The target is an exosome protein from Euryarchaeota, possibly a single domain of it.

Target sequence: MNPFGIAWIQIETFSHATEDIEKVKSLLSKFFSFEVTYNINKTYGHFGNEINIVTVELSRNKEIKDFISNFISIIDKAHVLETLERRLDEDGILFVRMNKERVYNDDFTIDDNGDILISMKFVTYPKSREKVIENGKLLFSN

Starting nanobody, numbered sequentially along the chain: QVQLVESGGGLVQAGGSLRLSCAASGSSLRRRMMGWYRQAPGKQRELVAAILTEDGTGYADSVKGRFTLSRDNAKNTVYLQMNSLKPEDTAVYYCNVIGHSGYWGQGTQVTVSS

All structures and binding outcomes described here were computed rather than measured.

## Candidate 1: position 99

G99→E, in CDR3, was predicted to be deleterious relative to the starting design. The glycine had only grazed target Q10, T55 and E57, and the candidate yielded no reliable binding pose. An added negative charge near the target's E57 may have been repelled.

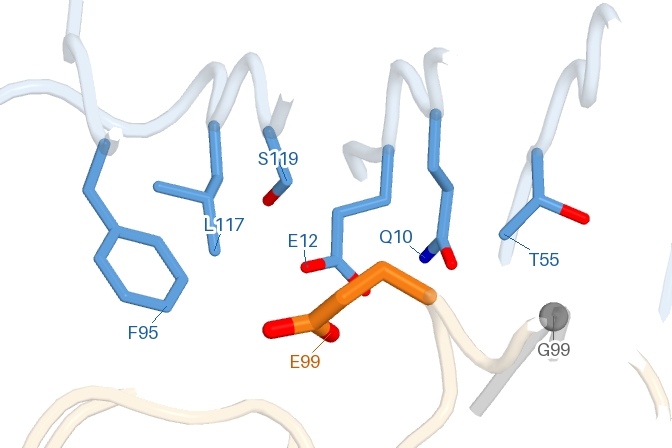
G99→E laid onto the earlier pose near target Q10, E12 and T55, with the old side chain gray, the new one orange and target residues blue. These views use one predicted model apiece and draw its polar contacts as dashes; the description keeps to bonds found in a majority of the models.

## Candidate 2: position 52

The CDR2 substitution L52→G was predicted to be severely damaging. Leucine had rested against target F14, I51 and I53, whereas the glycine candidate could not be placed with confidence. Removing the side chain probably left this hydrophobic patch uncovered and loosened the loop.

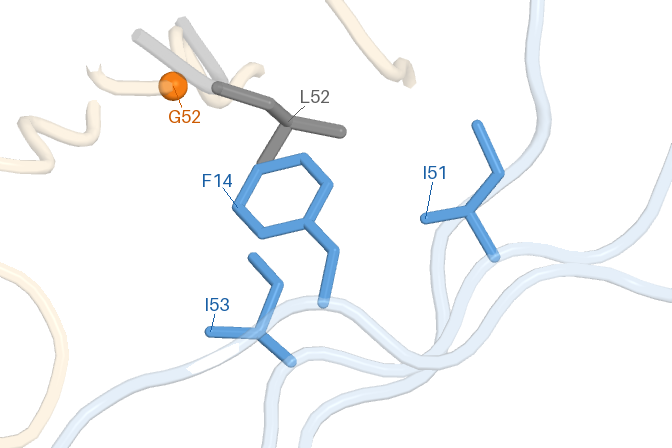
L52→G with target F14, I51 and I53.

## Candidate 3: position 100

H100→Y, in CDR3, was expected to hurt badly. Histidine had lain against target W8, and with tyrosine no dependable pose emerged. Both residues are aromatic, so tyrosine's greater length or different hydrogen bonding may have been the problem.

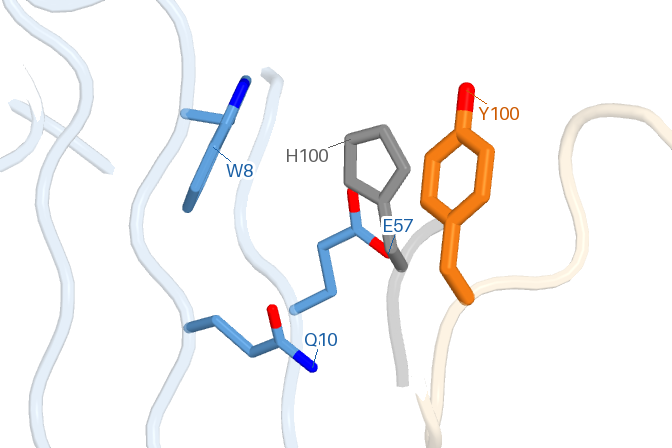
H100→Y with target W8, Q10 and E57.

## Candidate 4: position 50

For A50→D, in CDR2, the prediction was strongly deleterious. Alanine had made only marginal contact with target I53, and the candidate's placement was uncertain. Burying a carboxylate beside a hydrophobic residue costs it its surrounding water, a plausible reason for the loss.

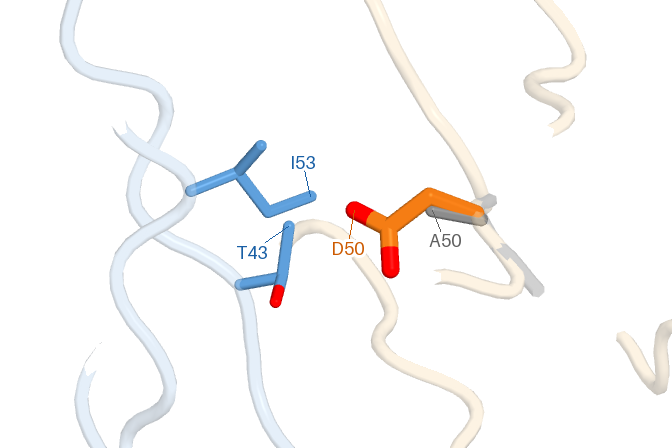
A50→D laid onto the earlier pose near target T43 and I53.

## Candidate 5: position 53

T53→Y, in CDR2, was predicted to be neutral. Threonine had brushed target F14, while tyrosine leaned on target R97, and binder M33 picked up contact with target I53. These additions brought no clear advantage, and the starting design remained the baseline.

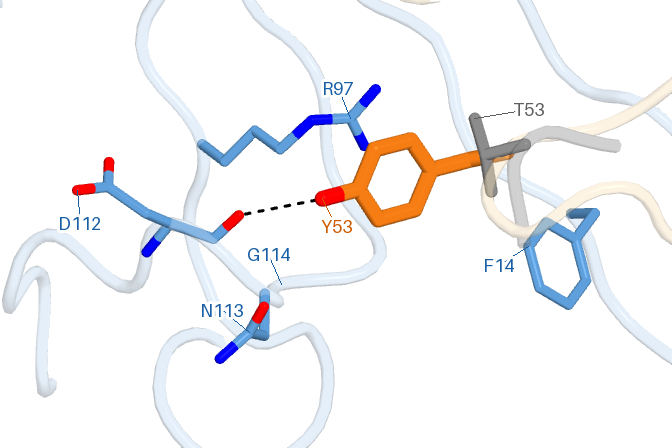
T53→Y with target F14, R97 and N113.

## Candidate 6: position 57

T57→I, in CDR2, was predicted to be beneficial and became the baseline. Threonine had skimmed target Y44, G45, H46 and I51; isoleucine touched a similar area just as lightly, with F14 replacing H46.

The larger changes lay elsewhere. Binder G26 formed a backbone hydrogen bond with target E90, binder S27 met target D89, and binder M33 met target I53. Meanwhile, binder L47 left target N41, and binder L52 left target I51 and I53. A nonpolar side chain may have suited the surroundings of F14, but its own contacts did not explain the gain.

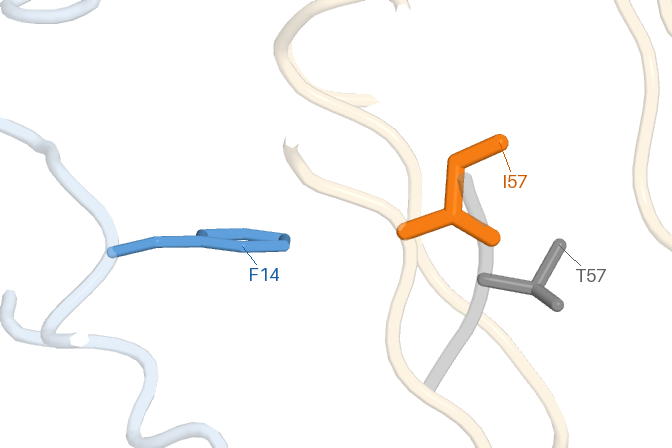
T57→I with target F14.

## Candidate 7: position 53

T53→S was expected to hurt. In the new baseline, threonine sat against target D115, while serine only grazed target F14 and R97. Binder V2, G26 and S27 lost their contacts with the target's D89–D91 loop, despite gains at binder Q1, M33 and L52. Since tyrosine had been tolerated earlier, this position may have needed some minimum bulk.

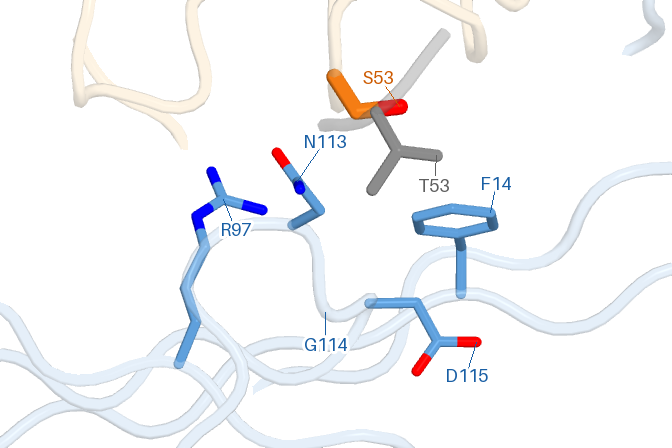
T53→S with target F14, R97 and D115.

## Candidate 8: position 32

R32→L, in CDR1, was predicted to be highly damaging. Arginine had formed a salt bridge with target D89 and lain against target F95; the leucine candidate had no trustworthy pose. Leucine could offer a hydrophobic surface, but probably could not replace arginine's reach and polar tip.

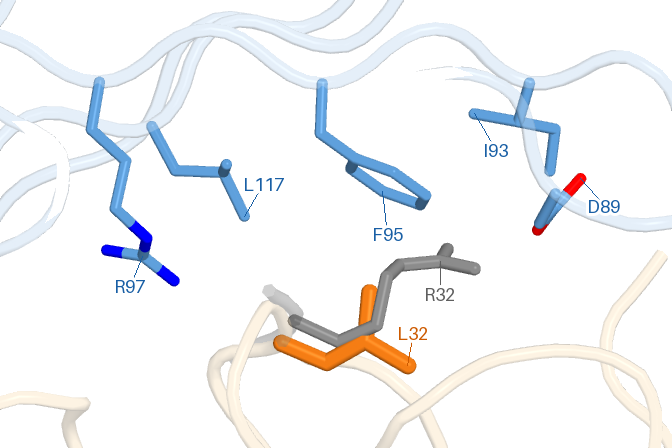
R32→L with target D89, F95 and R97.

## Candidate 9: position 30

R30→V, also in CDR1, was predicted to be tolerated, leaving the baseline in place. Arginine had made hydrogen bonds with target R97, D112 and N113, whereas valine merely brushed R97. Binder V2, G26 and S27 also let go of the target's D89–D91 loop. The arginine's bonds apparently contributed little, perhaps because water could replace them.

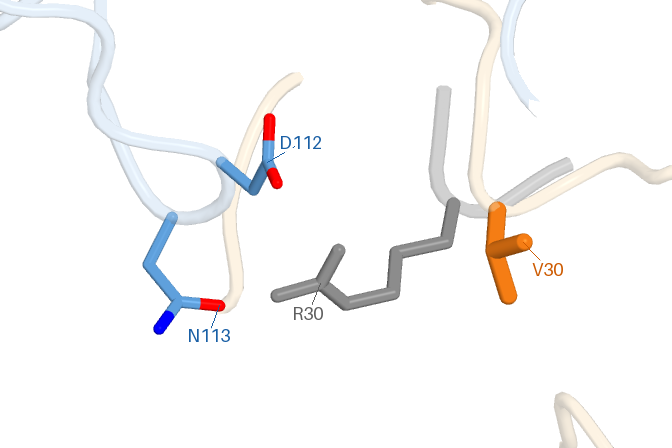
R30→V with target D112 and N113.

## Candidate 10: position 30

The prediction for R30→H was neutral, and the baseline stood. Histidine gave up the same bonds and loop contacts as valine, keeping only a light touch on target R97. Binder R31 gained a hydrogen bond to the backbone of target R87. Two dissimilar replacements thus suggested a permissive position.

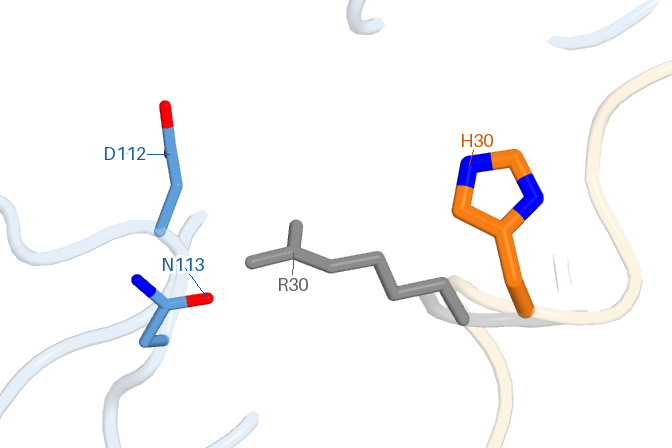
R30→H with target D112 and N113.

## Candidate 11: positions 26, 33 and 100

Together, G26→N/M33→Q/H100→N were predicted to be very deleterious, and no reliable pose was found. In CDR1, G26 had shared a backbone hydrogen bond with target E90, and M33 had covered target E12, F14 and I53. H100 had contacted target W8 and hydrogen-bonded to Q10 and E57. Polar glutamine may have suited the hydrophobic patch poorly, but no substitution could be blamed individually.

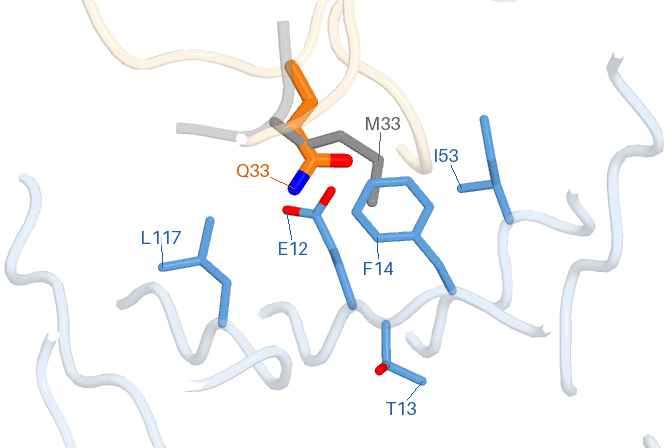
M33→Q with target E12, F14 and I53.

## Candidate 12: positions 50, 55 and 58

The CDR2 combination A50→S/D55→Y/G58→S was expected to hurt greatly, and its binding mode was unresolved. The original contacts were all faint: A50 with target F14 and I53, D55 with target H16, and G58 with target F14, T43 and Y44. Crowding or a changed loop shape was possible, but these contacts did not identify a cause.

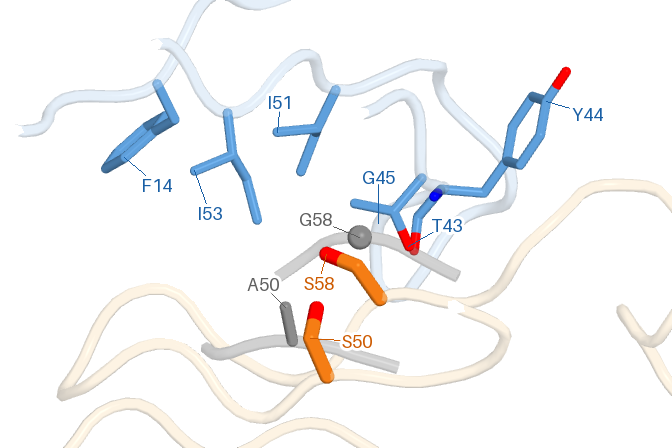
G58→S and A50→S with target F14, T43, Y44 and I53.

## Candidate 13: positions 30, 32 and 50

R30→Y/R32→V/A50→Y was predicted to be severely damaging, with no convincing pose. It removed R30's apparently dispensable hydrogen bonds and R32's salt bridge to target D89, and put a large ring where alanine had just reached target F14 and I53. The earlier single substitutions made positions 32 and 50 the likelier causes, though neither was isolated here.

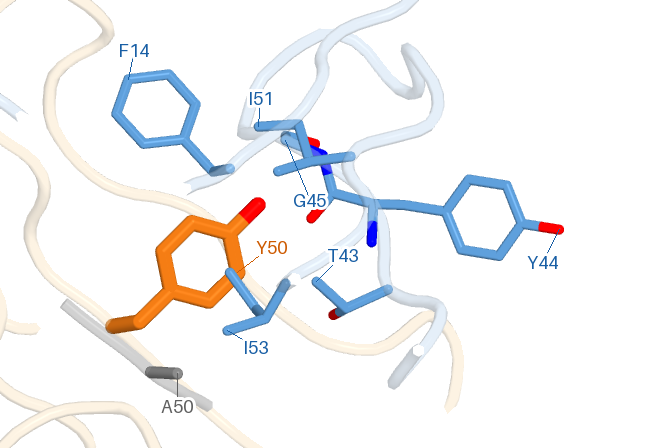
A50→Y with target F14, T43 and I53.

## Candidate 14: positions 34, 52 and 56

M34→V/L52→I/G56→L was predicted to be advantageous and became the baseline. Position 34, in CDR1, made no consistent target contact before or after. L52 had contacted target T13, F14, D115 and L117, with a backbone hydrogen bond to R97; as the pose shifted, isoleucine settled on target F14, I51 and I53. In CDR2, G56 had grazed target F14 and H16, while leucine pressed against F14 and I51.

Binder T53 also gained contact with target F14, and binder L47 with target N41. A backbone hydrogen bond from binder S27 to target E90 replaced earlier contacts with that loop. Fuller coverage of the hydrophobic patch was a plausible explanation, but the credit belonged to the combination.

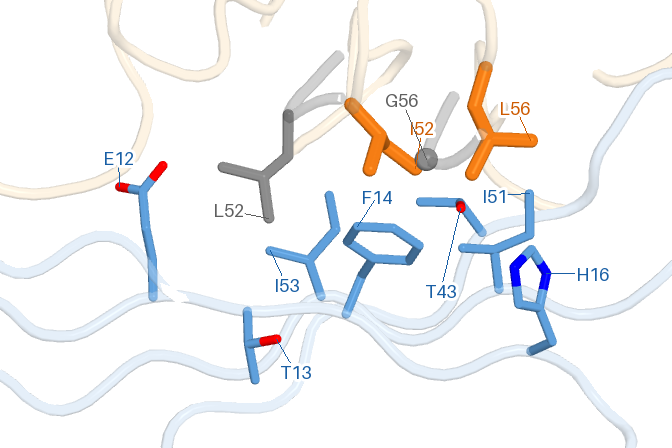
L52→I and G56→L with target F14, I51 and I53.

## Candidate 15: position 59

Y59→V, in CDR2, was predicted to be neutral and was not retained. Both residues made the same backbone-to-backbone hydrogen bond with target Y44. Because that bond did not involve the side chain, the ring was probably unnecessary.

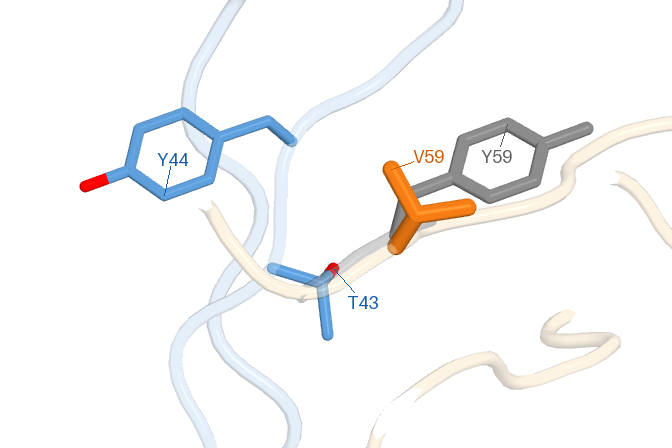
Y59→V with target T43 and Y44.

## Candidate 16: position 99

G99→W was expected to help and was carried forward. Glycine had scarcely reached target Q10 and E57, whereas tryptophan lay against target W8. Binder H100 gave up W8 and its backbone bond to Q10, meeting target N39 instead. Binder M33 gained a backbone hydrogen bond to target E12, and binder V2 regained target D91. Aromatic contact probably supplied the benefit, suggesting that glutamate's earlier problem had been charge rather than size.

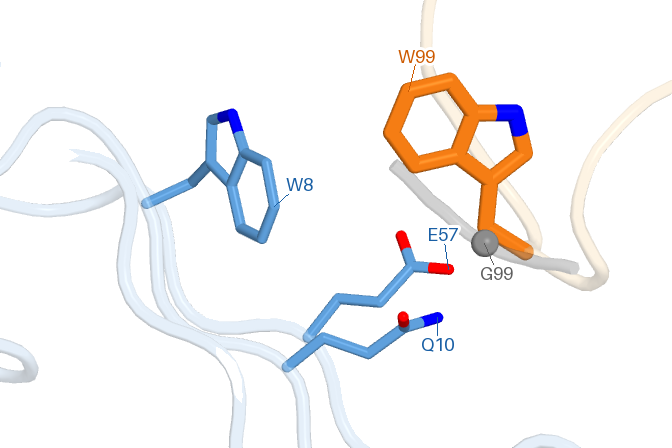
G99→W with target W8, Q10 and E57.

## Candidate 17: position 98

I98→F, in CDR3, was predicted to be strongly deleterious. Phenylalanine kept isoleucine's contact with target I53 but lost the backbone hydrogen bond to target Q10. The larger ring may have pushed the backbone out of position.

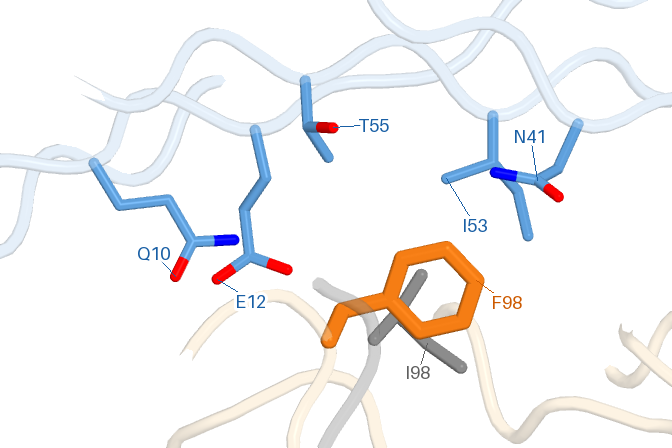
I98→F with target Q10, I53 and T55.

## The resulting design

Candidate 16 was the best overall, carrying M34→V/L52→I/G56→L/T57→I/G99→W. It was predicted to bind far better than the starting design, with a confidently modelled interface.

Final sequence: QVQLVESGGGLVQAGGSLRLSCAASGSSLRRRMVGWYRQAPGKQRELVAAIITEDLIGYADSVKGRFTLSRDNAKNTVYLQMNSLKPEDTAVYYCNVIWHSGYWGQGTQVTVSS

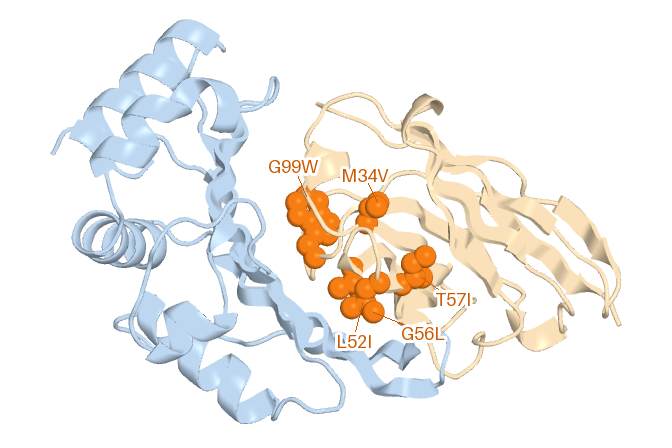
The whole final complex, with the target pale blue, the binder pale orange and side chains that differ from the start as orange spheres.

The predictions favored hydrophobic coverage of the target's F14, I51 and I53, supplied by binder M33, I52, L56 and I98, with isoleucine nearby at position 57. They also favored tryptophan at binder position 99 against target W8. Arginine was preferred at binder position 32, although in the final model it contacted target W8, F95 and L117 and hydrogen-bonded to Q10, without the salt bridge to D89.

Hydrogen bonds from the binder backbone completed the interface: S27 to target E90, R31 to R97, M33 to E12, Y59 to Y44, I98 to Q10, and H100 and S101 to E57. Binder positions 30 and 59 tolerated the side chains tried singly.

On the binder, the predictions argued against acidic residues at 50 or 99, shrinking 52 to glycine or 53 to serine, leucine at 32, and larger rings at 98 or 100. Overall, they favored nonpolar side chains fitted to the target's hydrophobic strands, in sizes that preserved the backbone hydrogen bonds.